# Side-chain changes in a minibinder against an ArnR1-like protein

The target was an ArnR1-like winged helix-turn-helix domain-containing protein from Methanosarcinaceae.

Target sequence: MNELVGFVNGNSVRQKVLSLLSSKGEMEGKRISKTLRVVYPTIAKTLEELEEKELITKKEDVYFLTETGIKVEKMVQQI

Starting binder sequence: SNNPADARFRMLRKYYYEAVRRIKAARARGGGGPDAEEIEDNEDMMDIALAQLTPAQQAELRAYARRVL

Co-folded model of the target and the binder:
Amino acid sequence: MNELVGFVNGNSVRQKVLSLLSSKGEMEGKRISKTLRVVYPTIAKTLEELEEKELITKKEDVYFLTETGIKVEKMVQQI
Amino acid sequence: SNNPADARFRMLRKYYYEAVRRIKAARARGGGGPDAEEIEDNEDMMDIALAQLTPAQQAELRAYARRVL
């Protein structure tokens, strides 16, 4: 848990992606890029990293938080 | 230079140039169907990249786009 919080806190784009998905529930990768105003290759890499940590998952390029991702996002918000 | 601001500019310039080249190629294919979506996506990426740059850096990238497109 603390390791995952540190991972997210180490990068503002990771924080913004988790916060956005927490707020919106689910979103396509290209729409995340447009909404956050971050170039898509950076968003794509961030999504891969978050998925590798099992903080998010996807179905047909639509991303949403896992149970762990929800818990971590709430903890990051409290900092 | 190794400073983070220079590295970030080089990264954004790379993606901007790639987006411009993809738009040019998509237009050469006729610009319809999936190519129209590709053009729109790459135009959005160009705008996103420019928003993160200084006016001087924007001018450099816009000059490239004018030469290519």

All structures and binding outcomes described here were computational predictions, and none was measured.

## 1. P34->A

The first candidate replaced P34 in binder helix 2. Its contacts were unknown because the starting design, the initial parent, could not be placed reliably on the target. The change was computed to be unfavorable and was dropped. Placement remained uncertain, leaving the result unexplained.

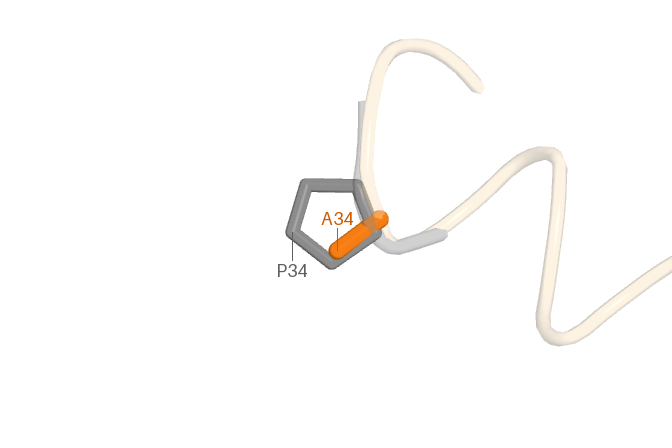
Binder change P34->A, with the old side chain gray and the new one orange; target residues, blue in close-ups, are too distant to appear. Dashes in these pictures mark polar contacts in a single prediction; the text follows the consensus of the predictions, so the two can differ.

## 2. L12->I and A49->I

Isoleucine replaced binder residues L12 in helix 1 and A49 in helix 2, neither with known contacts. The pair gave a predicted loss and was discarded. No dependable complex emerged, and the two effects could not be separated.

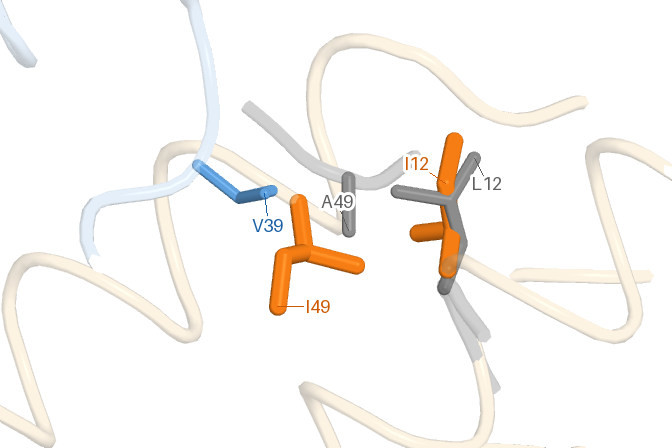
Binder changes L12->I and A49->I, with target V39.

## 3. I48->F and Q52->V

In binder helix 2, I48 became aromatic and Q52 became nonpolar; their original partners were undefined. Together, the changes were predicted to diminish binding, so the parent stood. The binding mode was too uncertain to suggest a cause.

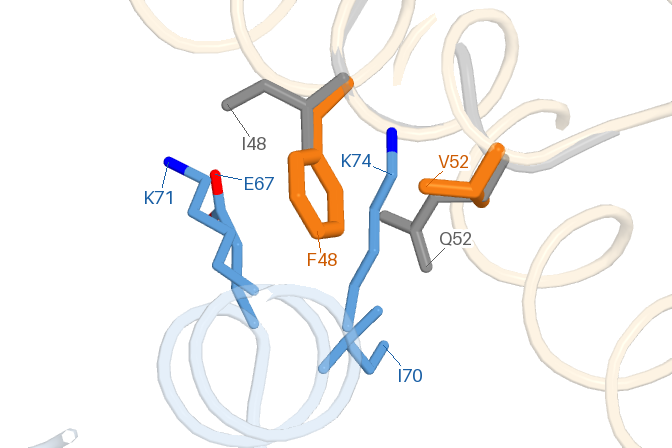
Binder changes I48->F and Q52->V, with the parent overlaid on the candidate beside target E67, I70, K71 and K74.

## 4. Y15->M

Flexible methionine replaced aromatic Y15 in binder helix 1, whose contacts were unresolved. This was predicted to be harmful and was not kept. The candidate also lacked a trustworthy placement, so contacts offered no explanation.

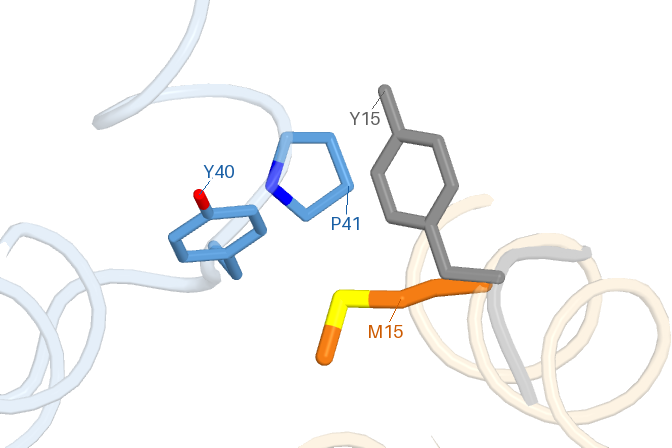
Binder change Y15->M, with the parent overlaid on the candidate beside target Y40 and P41.

## 5. Y15->R and M45->Q

This candidate put a positive charge at binder Y15 and a polar amide at M45 in helix 2, both without established partners. The combination was computed to be unfavorable and was set aside. Its position on the target stayed unclear, and this comparison alone could not assign blame.

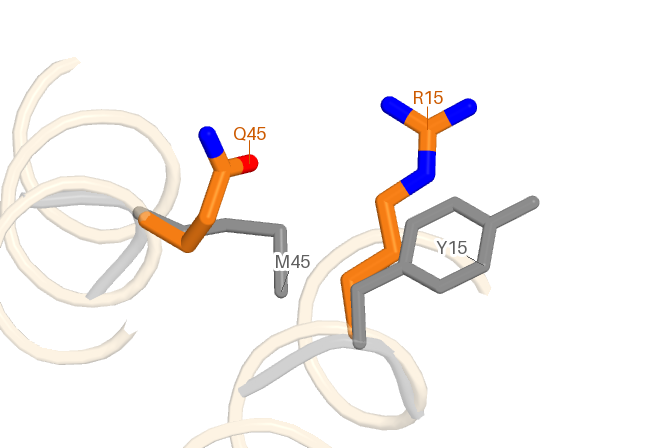
Binder changes Y15->R and M45->Q, with the parent overlaid on the candidate and no target residue near enough to draw.

## 6. M11->S and Y15->A

Small side chains replaced M11 and Y15 in binder helix 1, where contacts were undetermined. The pair was predicted to be harmless but offered no gain, and the parent remained. Neither design docked convincingly, so there may have been little interface to lose.

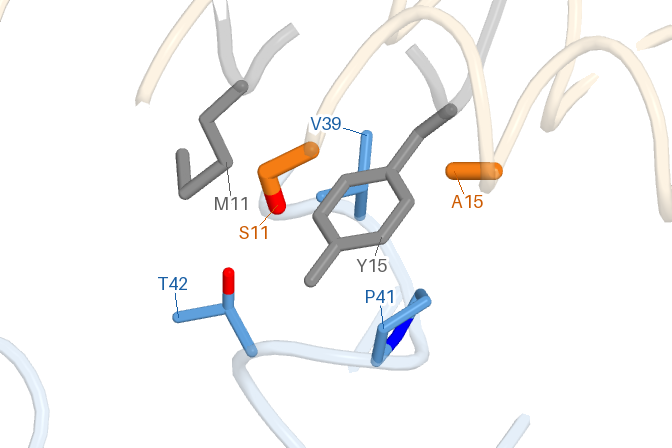
Binder changes M11->S and Y15->A, with target V39, P41 and T42.

## 7. D41->S

Serine removed the negative charge of D41 in binder helix 2, which had no assignable partner. A predicted loss followed, and aspartate was retained. The modelled complex was too doubtful to show why.

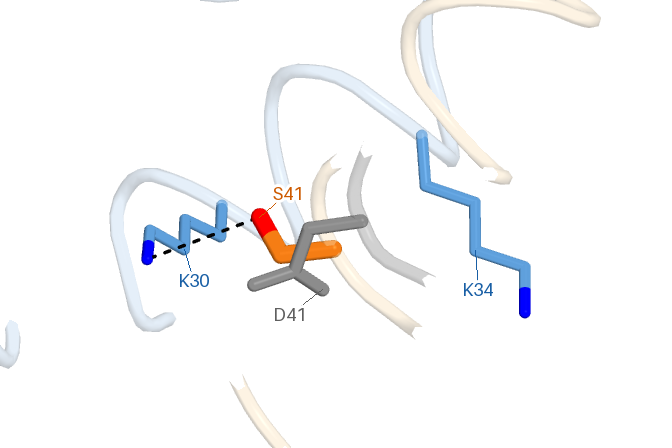
Binder change D41->S, with target K30 and K34.

## 8. M45->Q

Binder M45, its contacts still unknown, was changed to glutamine alone. This was predicted to boost binding greatly, and the candidate became the parent.

The binder now adopted a well-defined position, with Q45 hydrogen-bonding to target S33 and the backbone of target Y40 while resting against Y40. An amide can donate and accept hydrogen bonds, and probably anchored this polar site as methionine could not. Candidate 5 differed only by Y15->R, implying that arginine there had cancelled the benefit.

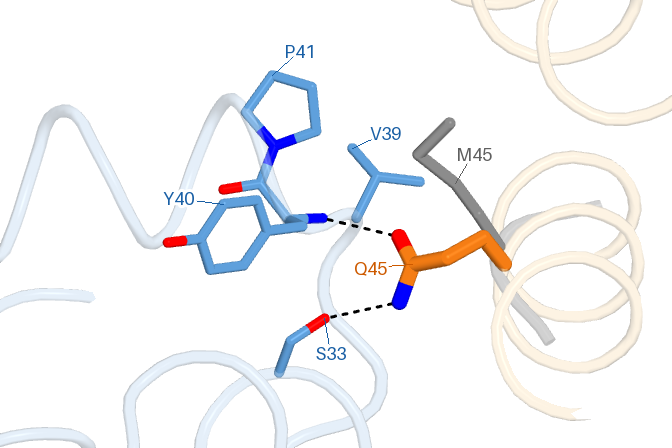
Binder change M45->Q, with target S33, V39, Y40 and P41.

## 9. R8->E and K14->R

In binder helix 1, the charge of R8 was reversed and K14 became arginine. Neither had touched the target consistently. The pair was computed to be favorable, and both were carried forward. The new residues also made no lasting target contact, so direct interactions did not explain the gain.

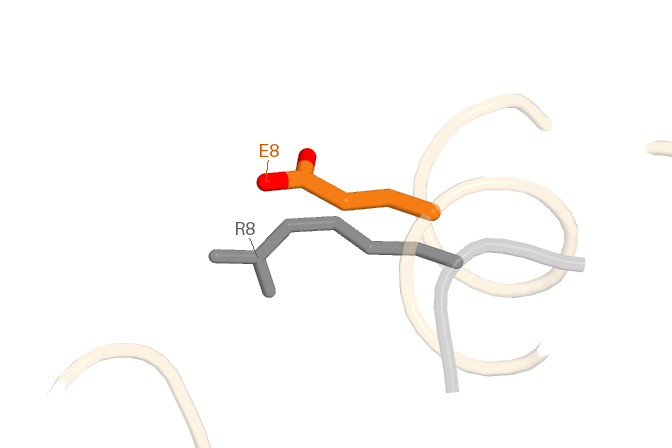
Binder change R8->E, with no target residue near enough to draw.

## 10. A49->V

Valine enlarged binder A49, which had only grazed target V39. Predicted binding was essentially unchanged, and alanine stayed. V49 likewise brushed target V39, while binder M11 lost its contact with that residue. The extra bulk apparently added little useful packing.

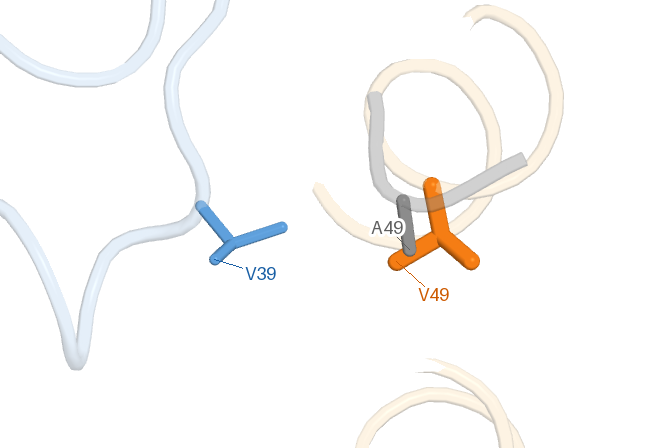
Binder change A49->V, with target V39.

## 11. D44->G and Q52->F

In binder helix 2, D44 had formed a salt bridge with target K34, and Q52 had lightly contacted target R37, V38 and V39. Replacing both produced a large predicted loss, and neither change was kept. The binder could no longer be placed reliably. The missing salt bridge, a helix loosened by glycine or the bulk of phenylalanine could each have contributed.

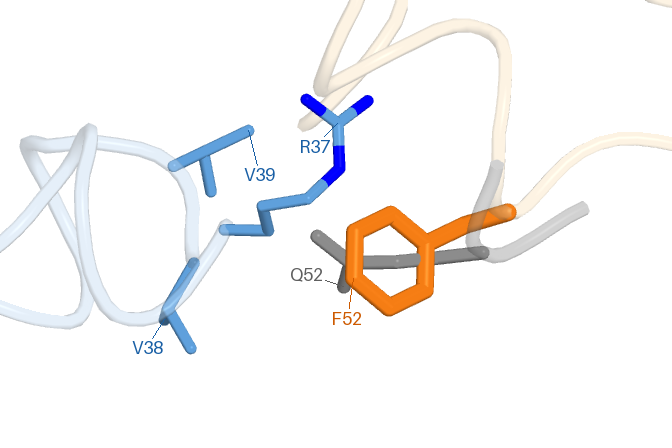
Binder change Q52->F, with target R37, V38 and V39.

## 12. Q45->L

Leucine replaced binder Q45, the hydrogen-bond partner of target S33 and the Y40 backbone. The change was predicted to diminish binding sharply and was rejected. L45 lay against target V39 and P41 instead, and binder M11 lost contact with V39. Candidate 10 had tolerated that same M11 loss, making the missing hydrogen bonds the likelier cause.

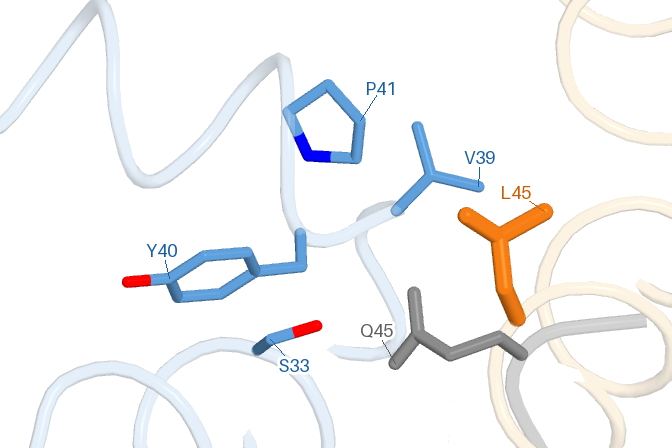
Binder change Q45->L, with target S33, V39, Y40 and P41.

## 13. M11->F

Binder M11, which rested against target V39, became phenylalanine. This was predicted to be helpful and entered the parent. F11 contacted both V39 in a target loop and P41 in the adjoining helix. Its broad, rigid ring probably covered this nonpolar patch more fully than methionine had.

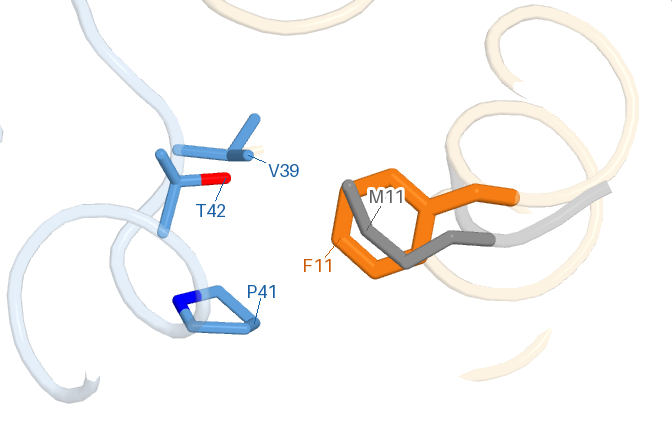
Binder change M11->F, with target V39, P41 and T42.

## 14. I48->E

Glutamate replaced binder I48, which had nestled against target loop residues R37, V38 and V39. The change was computed to be strongly unfavorable, and isoleucine was retained. No credible binding mode survived. Despite the nearby arginine, this site probably needed nonpolar packing, and partly burying a carboxylate beside the valines would be costly.

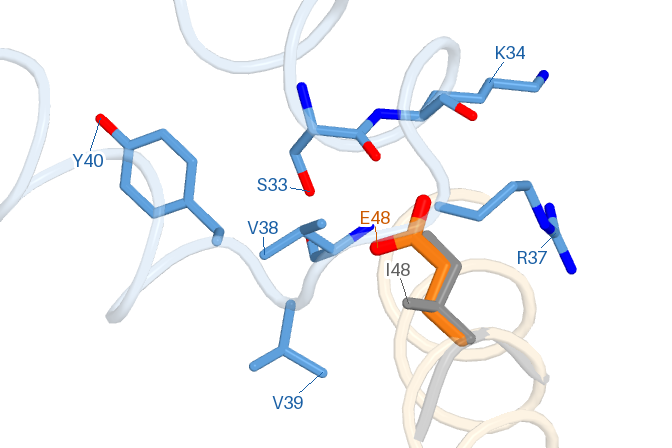
Binder change I48->E, overlaid on the parent complex with target S33, K34, R37, V38, V39 and Y40.

## 15. A19->V and A51->E

Two binder alanines without persistent target contacts were replaced, A19 in helix 1 and A51 in helix 2. The result was a predicted gain, and both changes were adopted. E51 formed a salt bridge with target R37, whereas V19 made no consistent contact. The charge pair was the more plausible source of the gain, although neither change was tested alone.

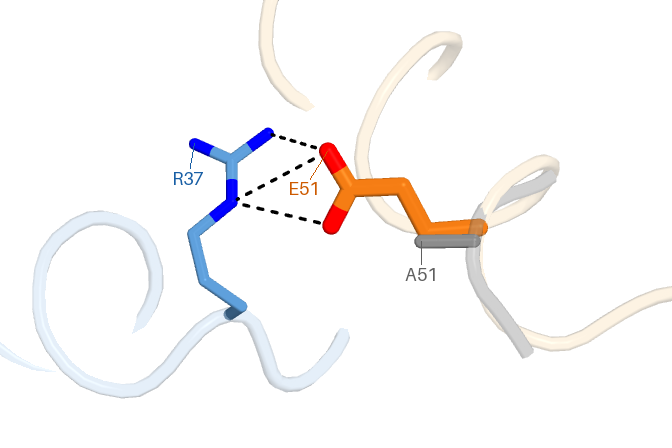
Binder change A51->E, with target R37.

## 16. A49->P

Proline replaced A49 within binder helix 2, where alanine had made marginal contact with target V39. Predicted binding diminished greatly, and the parent was kept. The candidate had no dependable placement. Since valine had been tolerated here, the likely problem was proline's backbone, which lacks an amide hydrogen and could distort the helix carrying Q45 and I48.

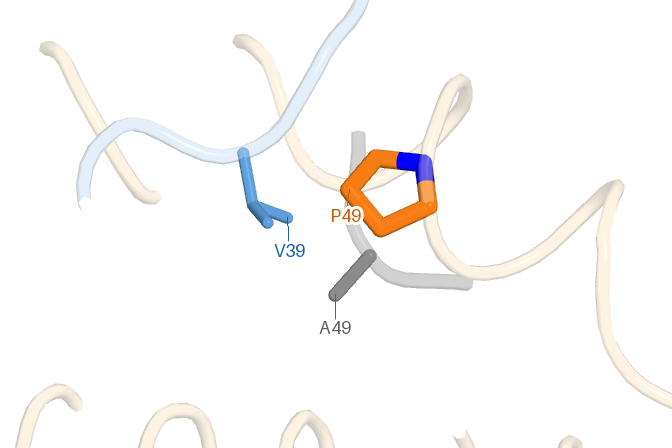
Binder change A49->P, overlaid on the parent complex with target V39.

## 17. Q45->I and E51->W

Hydrophobic residues replaced binder Q45, which had hydrogen-bonded to target S33 and the Y40 backbone and leaned against Y40, and binder E51, which had paired with target R37. The combination was predicted to be very harmful and was discarded. Placement became uncertain. Losing the Q45 amide may have sufficed, as candidate 12 suggested, but the contribution of E51->W was not isolated.

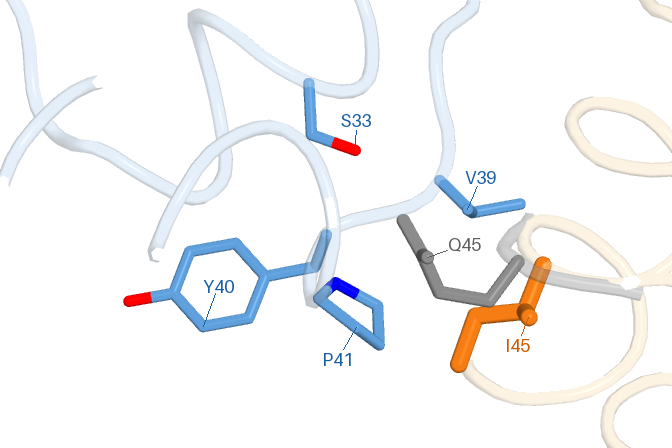
Binder change Q45->I, with target S33, V39, Y40 and P41.

## Final design and target preferences

Candidate 15 was the best overall, carrying R8->E, M11->F, K14->R, A19->V, M45->Q and A51->E. It showed a large predicted gain over the start and a confidently modelled interface.

Final binder sequence: SNNPADAEFRFLRRYYYEVVRRIKAARARGGGGPDAEEIEDNEDQMDIALEQLTPAQQAELRAYARRVL

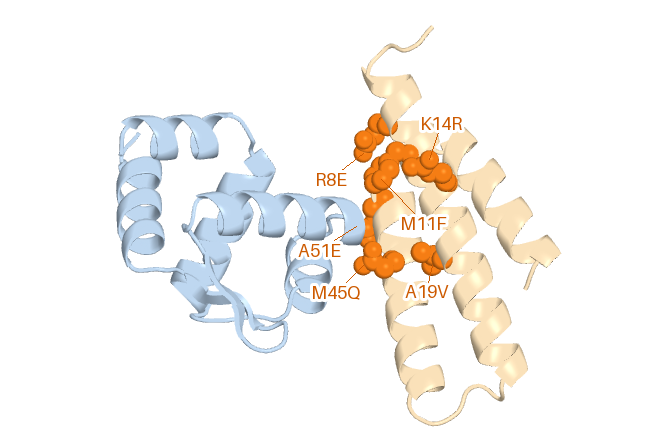
The final complex, with the target pale blue, the binder pale orange and side chains differing from the start as orange spheres.

The predictions favored a polar anchor beside a nonpolar surface. Glutamine at binder position 45 supplied the anchor, hydrogen-bonding to target S33 and the Y40 backbone. Hydrophobic binder I48 covered the target loop from R37 to V39. From binder helix 1, aromatic F11 and Y15 met target V39 and P41, with L12 also against V39. Acidic binder residues D41, D44 and E51 paired with target K30, K34 and R37, respectively, although none was changed alone in a well-defined complex.

The predictions disfavored nonpolar replacements for binder Q45, a negative charge at 48, proline at 49 and arginine at 15, as well as glycine at 44 combined with phenylalanine at 52.